# Mutating a nanobody against a DUF1883 protein

The target is a DUF1883 domain-containing protein from Morganellaceae.

Target sequence: MPSVSHVLTREYLESETTLSITCSHQTNVLVMDDENYAAFKNDEPYDWIGGFSSVFPVRITVSTPGYWNIVFSLPDTLSSSEFDYVINKR

Starting nanobody, numbered sequentially rather than by an antibody scheme: QVQLQESGGGLVQAGGSLRLTCALSERNDSIKMLGWFRQPPGKEREFVASLYVSTGRPHYTDSVKGRFTISRDNAENTLYLQMNSLKTEDTAVYYCAAGLKIGPLNPLEVDYWGQGTQVTVSS

This is the structural model for those sequences.
């Protein structure tokens, strides 16, 4: 299975939507389109919005409408079953 | 093992410019990401900018987009941060960082840190 542990949710977002994201653990909170998510999975260079956060909620705004991948990149020591999050759109 | 040394910090007036330099002590082909963090007074270290070593493609935190430029001179094994239109909010100790994994530089998973250089922006 994949060498990179992550949790994914894919959402259609309107232009200028702000995500308010709270996580159970400090982690990378990344937002990317499908092309970049494919590159992420292939361990190839990709672009993202967001980054590492230890303070929540994190606010991330997308400026282009469409489907976006919200990726929580987890450390090797944390199972996806132990990770929880809440996303609010605004 | 590679060591990172920042220079170019100092006191500058708001609206001014400053260029930070990070010298890497040796080439390390396993380094995939280079970047800059900063620690404002009384705050946690925060991401500023990074680039992919392979492509030079940069990423910036929102508050510096359009004002800061990250770049690299591979021949001189040197990373730069050009800071224009400086604001008092940019006052911080700036750290050079290197990572062995592709993707965002995570401050808990940065593989090599510099010692830091102080940037103070006065009004």
């Amino acid at each position: 299975m994949p060498s990179v542990s992550h949790v994914l949710t894919r959402e259609y977002l309107e232009s200028e939507t702000t995500l308010s994201i709270t996580c159970s653990h400090q982690t990378n909170v990344l937002v990317m389109d499908d092309e970049n998510y494919a590159a992420f999975k292939n361990d190839e260079p990709y672009d993202w919005i967001g980054g590492f956060s230890s303070v929540f909620p994190v606010r991330i705004t997308v400026s282009t409408p469409g489907y976006w991948n919200i990726v929580f990149s987890l450390p090797d020591t944390l199972s996806s079953s132990e990770f929880d999050y809440v996303i609010n759109k605004r | 093992q590679v060591q990172l040394q920042e220079s170019g910090g100092g006191l500058v007036q708001a609206g001014g410019s400053l260029r930070l330099t990070c010298a890497l002590s040796e080439r390390n082909d396993s380094i995939k990401m280079l970047g800059w963090f900063r620690q404002p007074p009384g705050k946690e270290r925060e991401f500023v900018a990074s680039l992919y070593v392979s492509t030079g493609r940069p990423h910036y935190t929102d508050s510096v987009k359009g004002r800061f430029t990250i770049s690299r001179d591979n021949a001189e094994n040197t990373l730069y941060l050009q800071m224009n239109s400086l604001k008092t909010e940019d006052t911080a100790v700036y750290y050079c960082a290197a990572g062995l994994k592709i993707g965002p530089l995570n401050p808990l998973e940065v593989d090599y840190w510099g010692q830091g250089t102080q940037v103070t922006v006065s009004s």

All structures and binding outcomes here are computed predictions, not laboratory measurements.

## 1. What do S50V and P104M do together?

Predicted affinity falls. In the starting nanobody, P104 in CDR3 rests against the target's L30, Y46 and W48, while S50 in CDR2 makes no lasting contact. With both side chains enlarged, the candidate has no reliable docked position, and either mutation could be responsible. The starting design remains the incumbent.

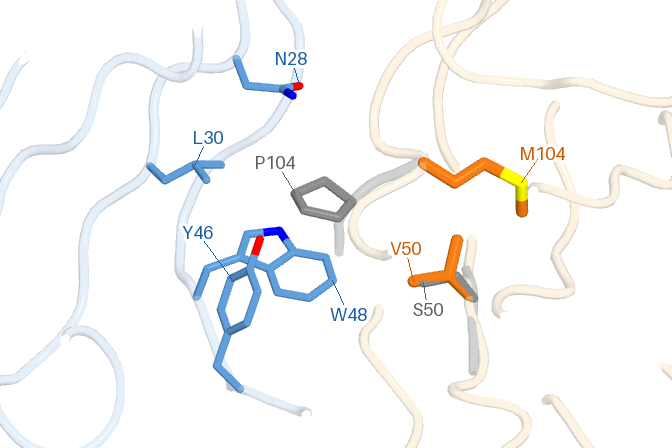
S50V and P104M overlaid on the earlier pose near target N28, L30, Y46 and W48, with old side chains gray, new ones orange and target residues blue. Only one of the repeated predictions is pictured each time, with dashes for its possible hydrogen bonds; some don't hold up in repeat predictions, and the text doesn't count them.

## 2. How does Y52K fare with P104G?

The pair is predicted to be very harmful. Y52 in CDR2 normally lies against the target's P45, Y46 and W48 and hydrogen bonds to the Y46 backbone. The candidate gives up two rings facing this largely nonpolar patch, which may explain why it finds no convincing pose.

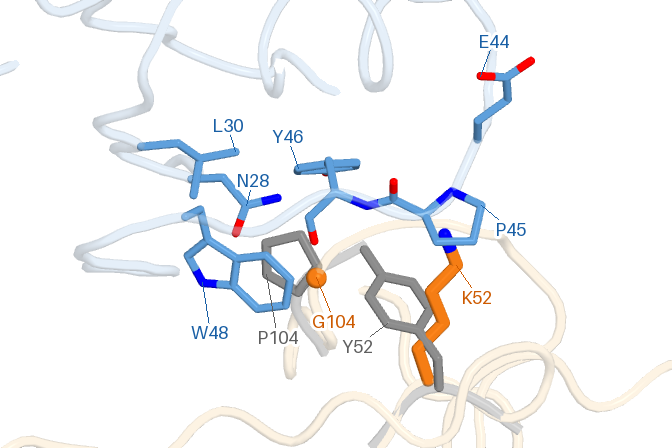
Y52K and P104G overlaid on the earlier pose, near target L30, P45, Y46 and W48.

## 3. What happens with P104R?

Predicted affinity falls sharply, and no dependable pose emerges. Arginine is long and charged, probably a poor match for the spot that compact proline fills against the target's L30, Y46 and W48.

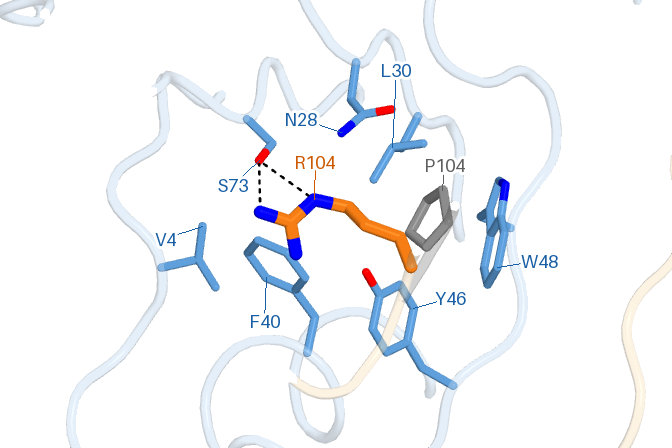
P104R among target residues including L30, Y46 and W48.

## 4. And P104M by itself?

This mutation is predicted to be harmless, but no improvement, so the incumbent stays. The pose shifts, leaving methionine without a lasting contact. The nanobody's K32 and I102 engage target D43, while its Y52 leaves target Y46 and W48 and its P107 leaves target F52. The result suggests that S50V, alone or in combination, contributed to the first candidate's decline.

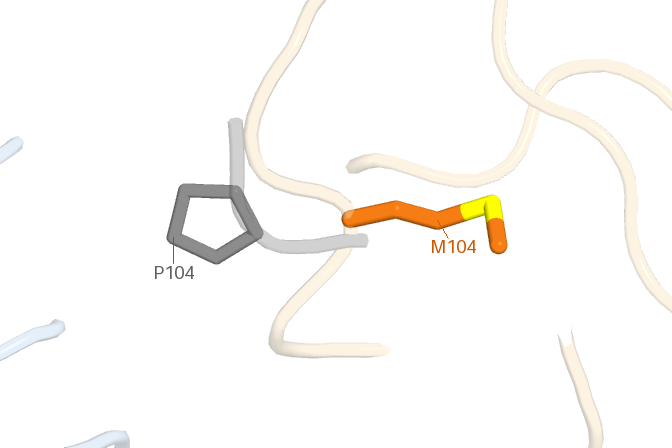
P104M with the old binder overlaid on the new pose and no target residue close enough to draw.

## 5. Where does P104A lead?

Predicted affinity rises, and this candidate becomes the incumbent. Alanine still touches the target's L30 and W48, and its backbone now hydrogen bonds to target N28 and Y46. Unlike proline, alanine has a backbone NH to donate, and its small methyl group plausibly lets the loop sit close. Elsewhere, the nanobody's H59 gains a hydrogen bond to the target's W48 backbone, and its I102 reaches target D43.

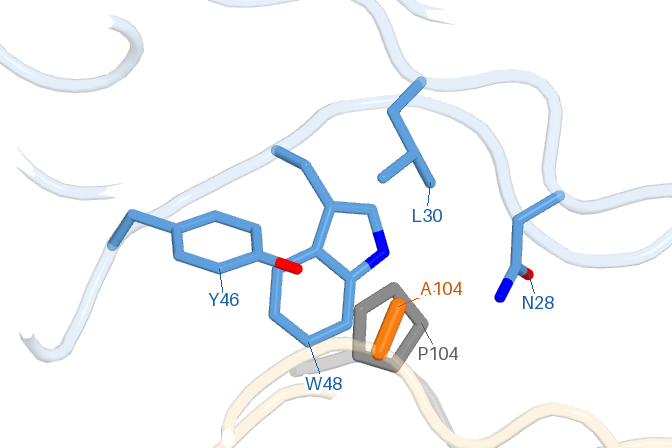
P104A beside target N28, L30, Y46 and W48.

## 6. What comes of H59W plus N106I?

The combination is predicted to be harmful. In CDR2, W59 touches the target's D47 and W48 but retains only the backbone hydrogen bond of those histidine made to W48. In CDR3, I106 adds target N28 and S73 to the existing contact with F52. Meanwhile, the nanobody's L108 loses target Q26 and F52, so gains at the mutated positions come with losses nearby.

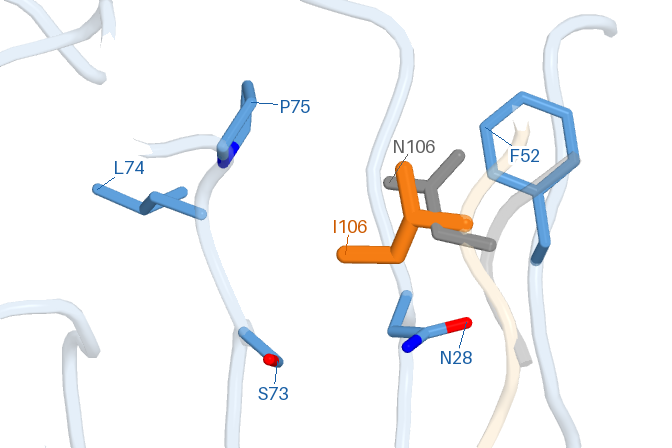
N106I with target N28, F52, S73, L74 and P75.

## 7. What does A104Y change?

Predicted affinity falls a long way. Tyrosine touches more of the target, spanning N28, L30, W48, G51 and F52, but the backbone hydrogen bond to N28 disappears. The nanobody's Y52 also loses target W48, and its H59 loses the bond to that residue's backbone. The large ring seems to fit only by disturbing other contacts.

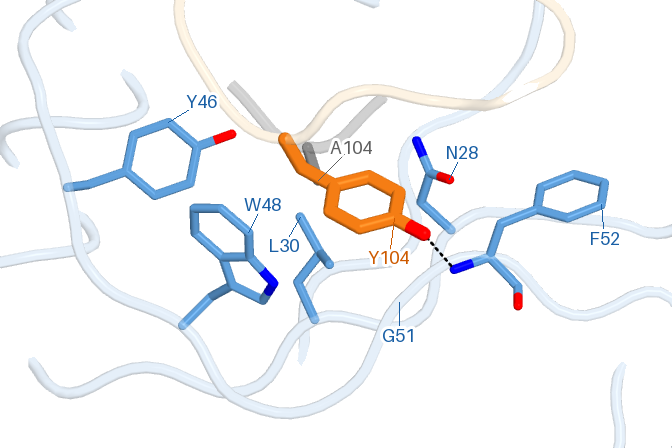
A104Y amid target N28, L30, Y46, W48, G51 and F52.

## 8. How do L105I and E109N perform?

Together these CDR3 mutations are predicted to be helpful, and both join the incumbent. Their own contacts hardly explain it: L105 only grazed the target's N28 and F52, I105 makes no lasting contact, and position 109 trades packing against target P75 for a faint touch on N28. The nanobody's N106 does gain a hydrogen bond to target N28. Removing a negative charge near target D76 may also help, but neither mutation is tested alone.

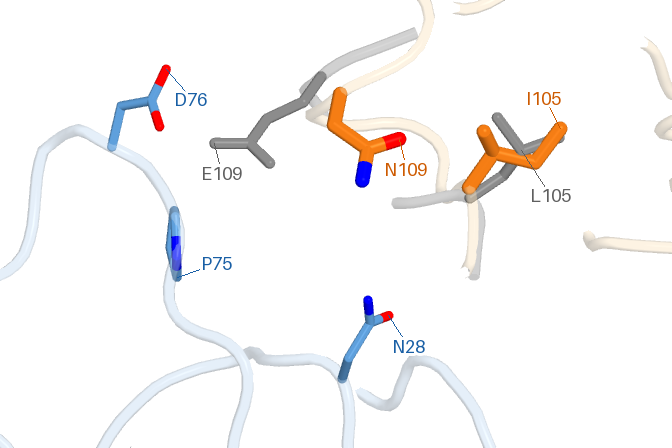
L105I and E109N near target N28, P75 and D76.

## 9. What about S50L with T55W?

Predicted affinity falls steeply. In the incumbent, these small CDR2 residues merely brush the target, S50 at W48 and T55 at P45. The bulkier pair leaves no trustworthy pose, perhaps because a light contact need not mean there is room to spare.

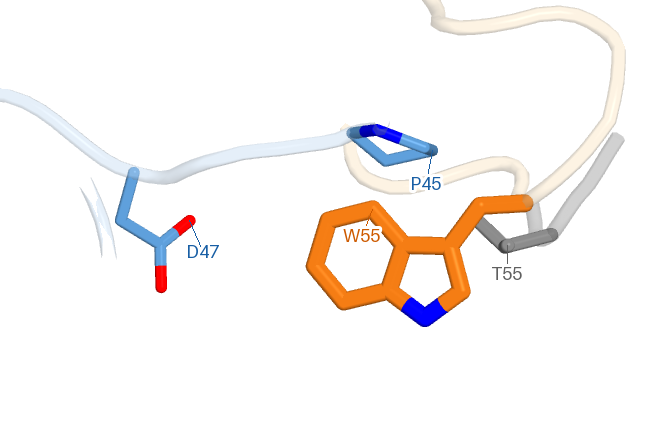
T55W next to target P45 and D47.

## 10. What does H59W do alone?

It is predicted to be harmful. Tryptophan still leans on the target's W48 but loses histidine's hydrogen bonds to it. Other losses follow, including the salt bridge from the nanobody's K101 to target D76 and the bond from its R57 to the target's P45 backbone. Histidine's smaller, more polar ring appears to suit this site better.

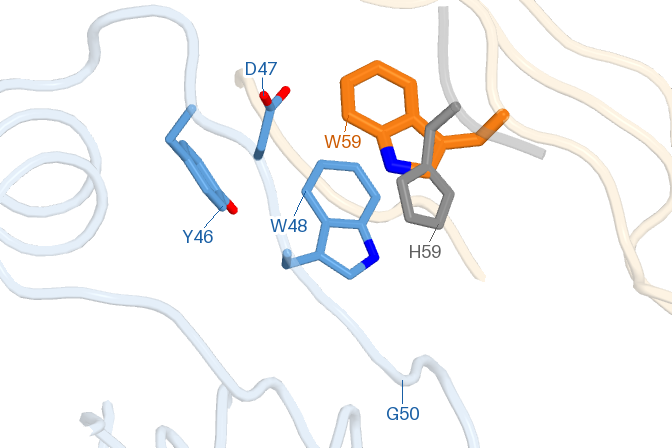
H59W alongside target Y46, D47, W48 and G50.

## 11. How does S54V combine with N106S?

Predicted affinity falls. In the nanobody's CDR2, position 54 loses its slight touch on target P45, and R57 loses its hydrogen bond to that residue's backbone. S106 keeps contact with target F52 but not asparagine's hydrogen bond to N28, possibly because serine is shorter. The two effects cannot be separated.

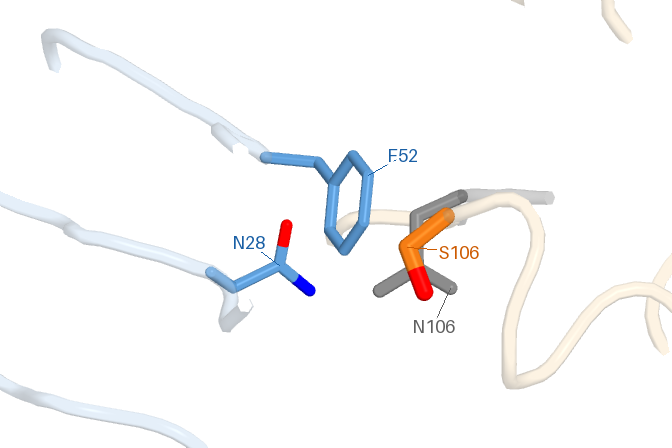
N106S facing target N28 and F52.

## 12. What follows from G103P and N106Y?

This candidate is predicted to be strongly harmful to binding, and it has no credible pose. The nanobody's G103 only skimmed target Y46, but proline would restrict the backbone right beside A104. Tyrosine also puts a large ring where N106 met target N28 and F52. Either could unsettle CDR3.

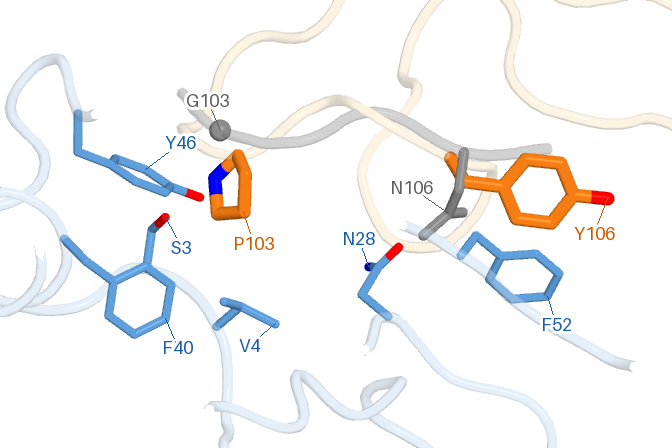
G103P and N106Y near target residues including N28, Y46 and F52.

## 13. How does A104M compare?

Predicted affinity falls heavily, with no reliable pose. Methionine roughly matched proline earlier, but the comparison is now with alanine, which hydrogen bonds through its backbone to target N28 and Y46. Along with the arginine and tyrosine results, this suggests that position 104 does best with a small side chain.

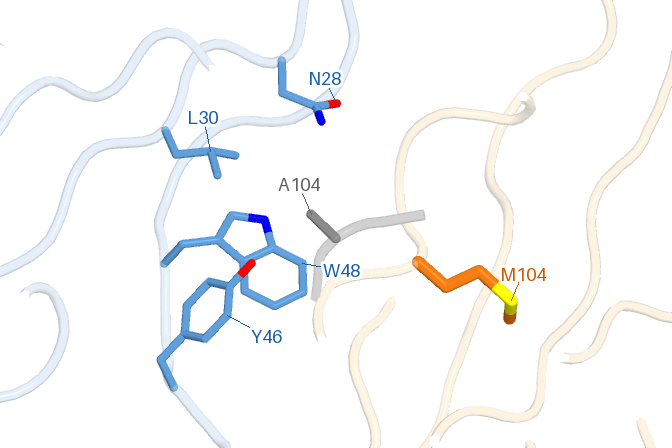
A104M by target N28, L30, Y46 and W48.

## 14. What is the effect of R57E and G103Q?

The two are predicted to be very harmful, and the candidate does not dock convincingly. R57 in CDR2 formed a salt bridge with target D47 and touched P45, so glutamate would put like charges side by side. Glutamine also adds bulk where glycine skimmed target Y46. Both are plausible causes.

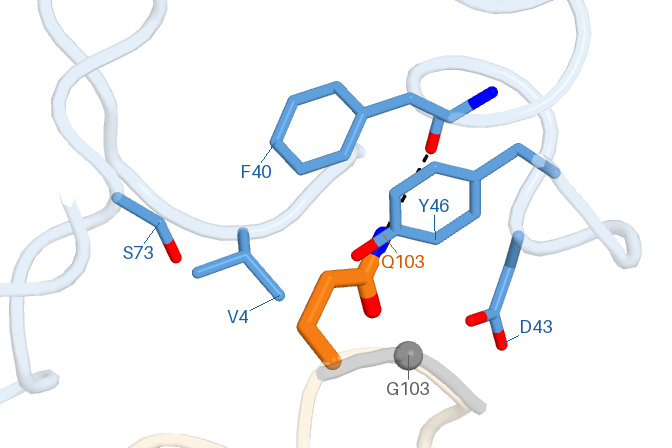
G103Q near target V4, F40, D43, Y46 and S73.

## 15. What does G99D bring?

Predicted affinity rises, making this the new incumbent. Neither residue at this CDR3 position holds a contact with the target, so the effect is presumably indirect, perhaps through loop shape. The nanobody's H59 now touches and hydrogen bonds to target D47, and its I105 backbone bonds to target N28. In exchange, it loses the bonds from H59 to the target's W48 backbone and from N106 to N28, plus K101's salt bridge to D76.

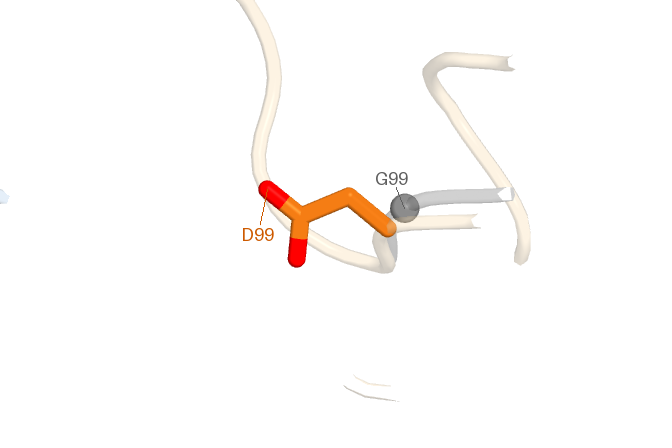
G99D, with no target residue close enough to draw.

## 16. And L100F, next door?

Predicted affinity is essentially unchanged, and the incumbent keeps its leucine. Neither side chain at this CDR3 position stays in touch with the target, so the aromatic ring has no evident partner there.

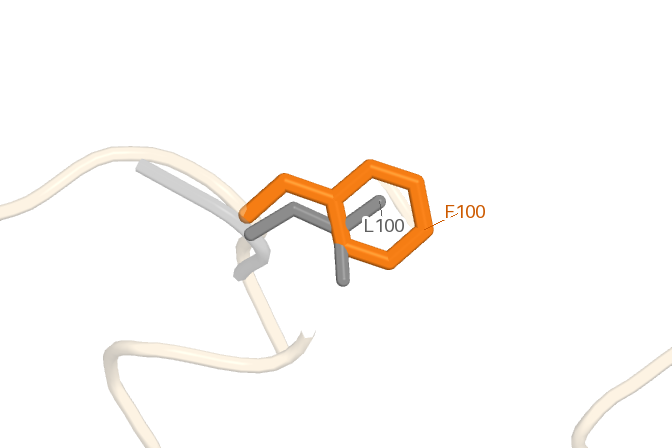
L100F, with no target residue within drawing range.

## 17. How do S50E and N109A fare?

The pairing is predicted to be harmful. E50 sits more firmly against target W48 than serine did. However, the incumbent's N109 now rests on target P75 and D76 and hydrogen bonds to the D76 backbone, whereas alanine only grazes P75. The nanobody's L108 loses P75 too. Those losses may matter, though the new charge at 50 could also contribute.

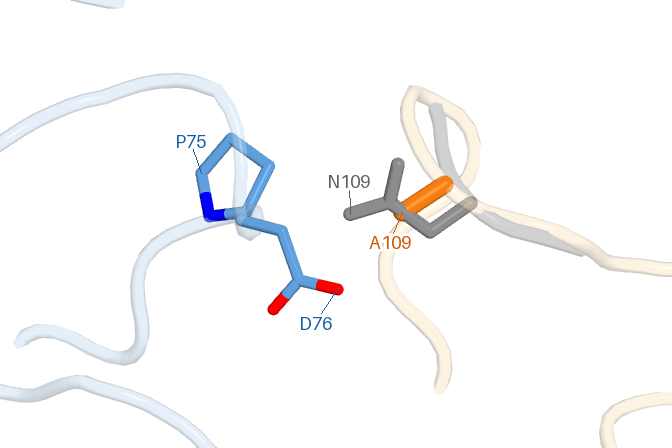
N109A opposite target P75 and D76.

## 18. What happens with R57Y?

The mutation is predicted to be harmless, without displacing the incumbent. Tyrosine loses the salt bridge to target D47 and only brushes that residue, and the nanobody's H59 stops packing against it. The nanobody's E44 gains a contact with target S54. The salt bridge therefore looks dispensable in this design.

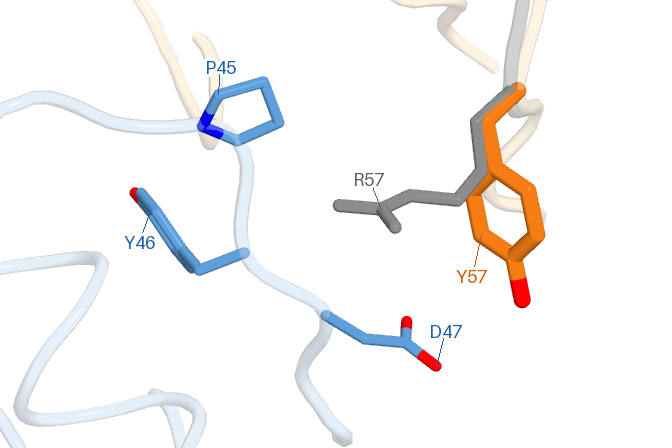
R57Y beside target P45, Y46 and D47.

## 19. What do Y52I and N106L yield?

Predicted affinity falls markedly. Isoleucine scarcely reaches target Y46 and W48, giving up tyrosine's packing and its hydrogen bond to the Y46 backbone. L106 adds target T27, N28 and L74 to the contacts with F52 and P75, but the nanobody's I105 loses its bond to N28 and its L108 leaves F52. Losing the tyrosine is a likely cause, though not an isolated one.

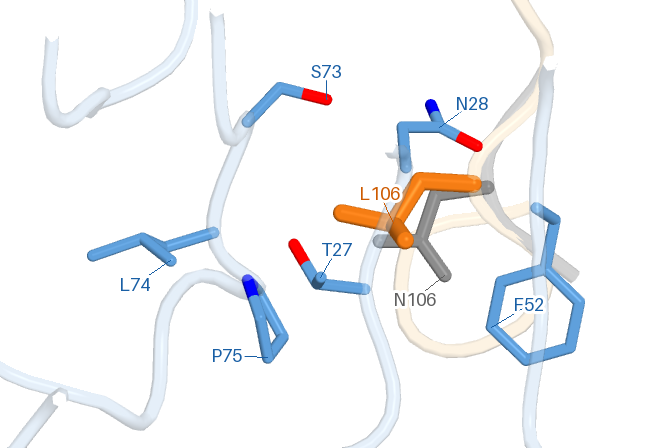
N106L among target T27, N28, F52, S73, L74 and P75.

## What does this target want from a binder?

The best design is candidate 15, carrying G99D, P104A, L105I and E109N. Its predicted affinity is far above the starting nanobody's, and its interface is modelled with confidence.

Final sequence: QVQLQESGGGLVQAGGSLRLTCALSERNDSIKMLGWFRQPPGKEREFVASLYVSTGRPHYTDSVKGRFTISRDNAENTLYLQMNSLKTEDTAVYYCAADLKIGAINPLNVDYWGQGTQVTVSS

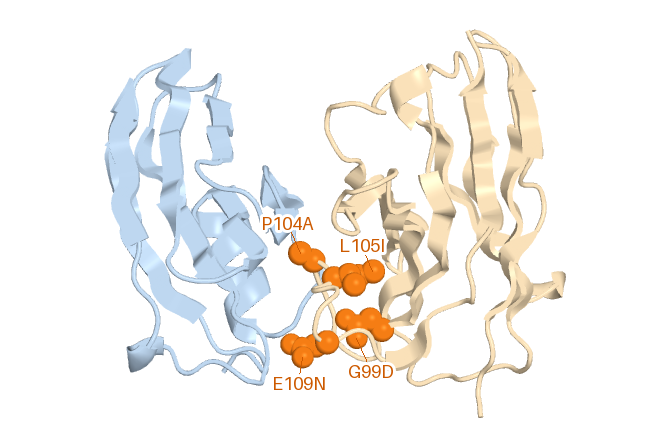
The final complex, with the target pale blue, the binder pale orange and side chains that differ from the start as orange spheres.

In CDR3, the predictions favor alanine at 104, its methyl against the target's L30 and W48 and its backbone bonded to N28 and Y46. Around it, I102 covers target D43 to P45, and the I105 backbone bonds to target N28. N106, P107 and L108 cover target F52, and the neutral, polar N109 meets target P75 and D76. Aspartate at 99 is favored despite making no direct contact.

In CDR2, they favor keeping aromatic Y52 against the target's P45, Y46 and W48, and the compact, polar H59 beside target D47 and W48. Position 57 accepts arginine or tyrosine.

The predictions argue most directly against large side chains at 104 and tryptophan at 59. Replacing the nanobody's S50, Y52, G103 or N106 also accompanies lower predicted affinity, although always with a second mutation. Overall, this target appears to prefer a close fit with backbone hydrogen bonds over extra contact from bulkier side chains.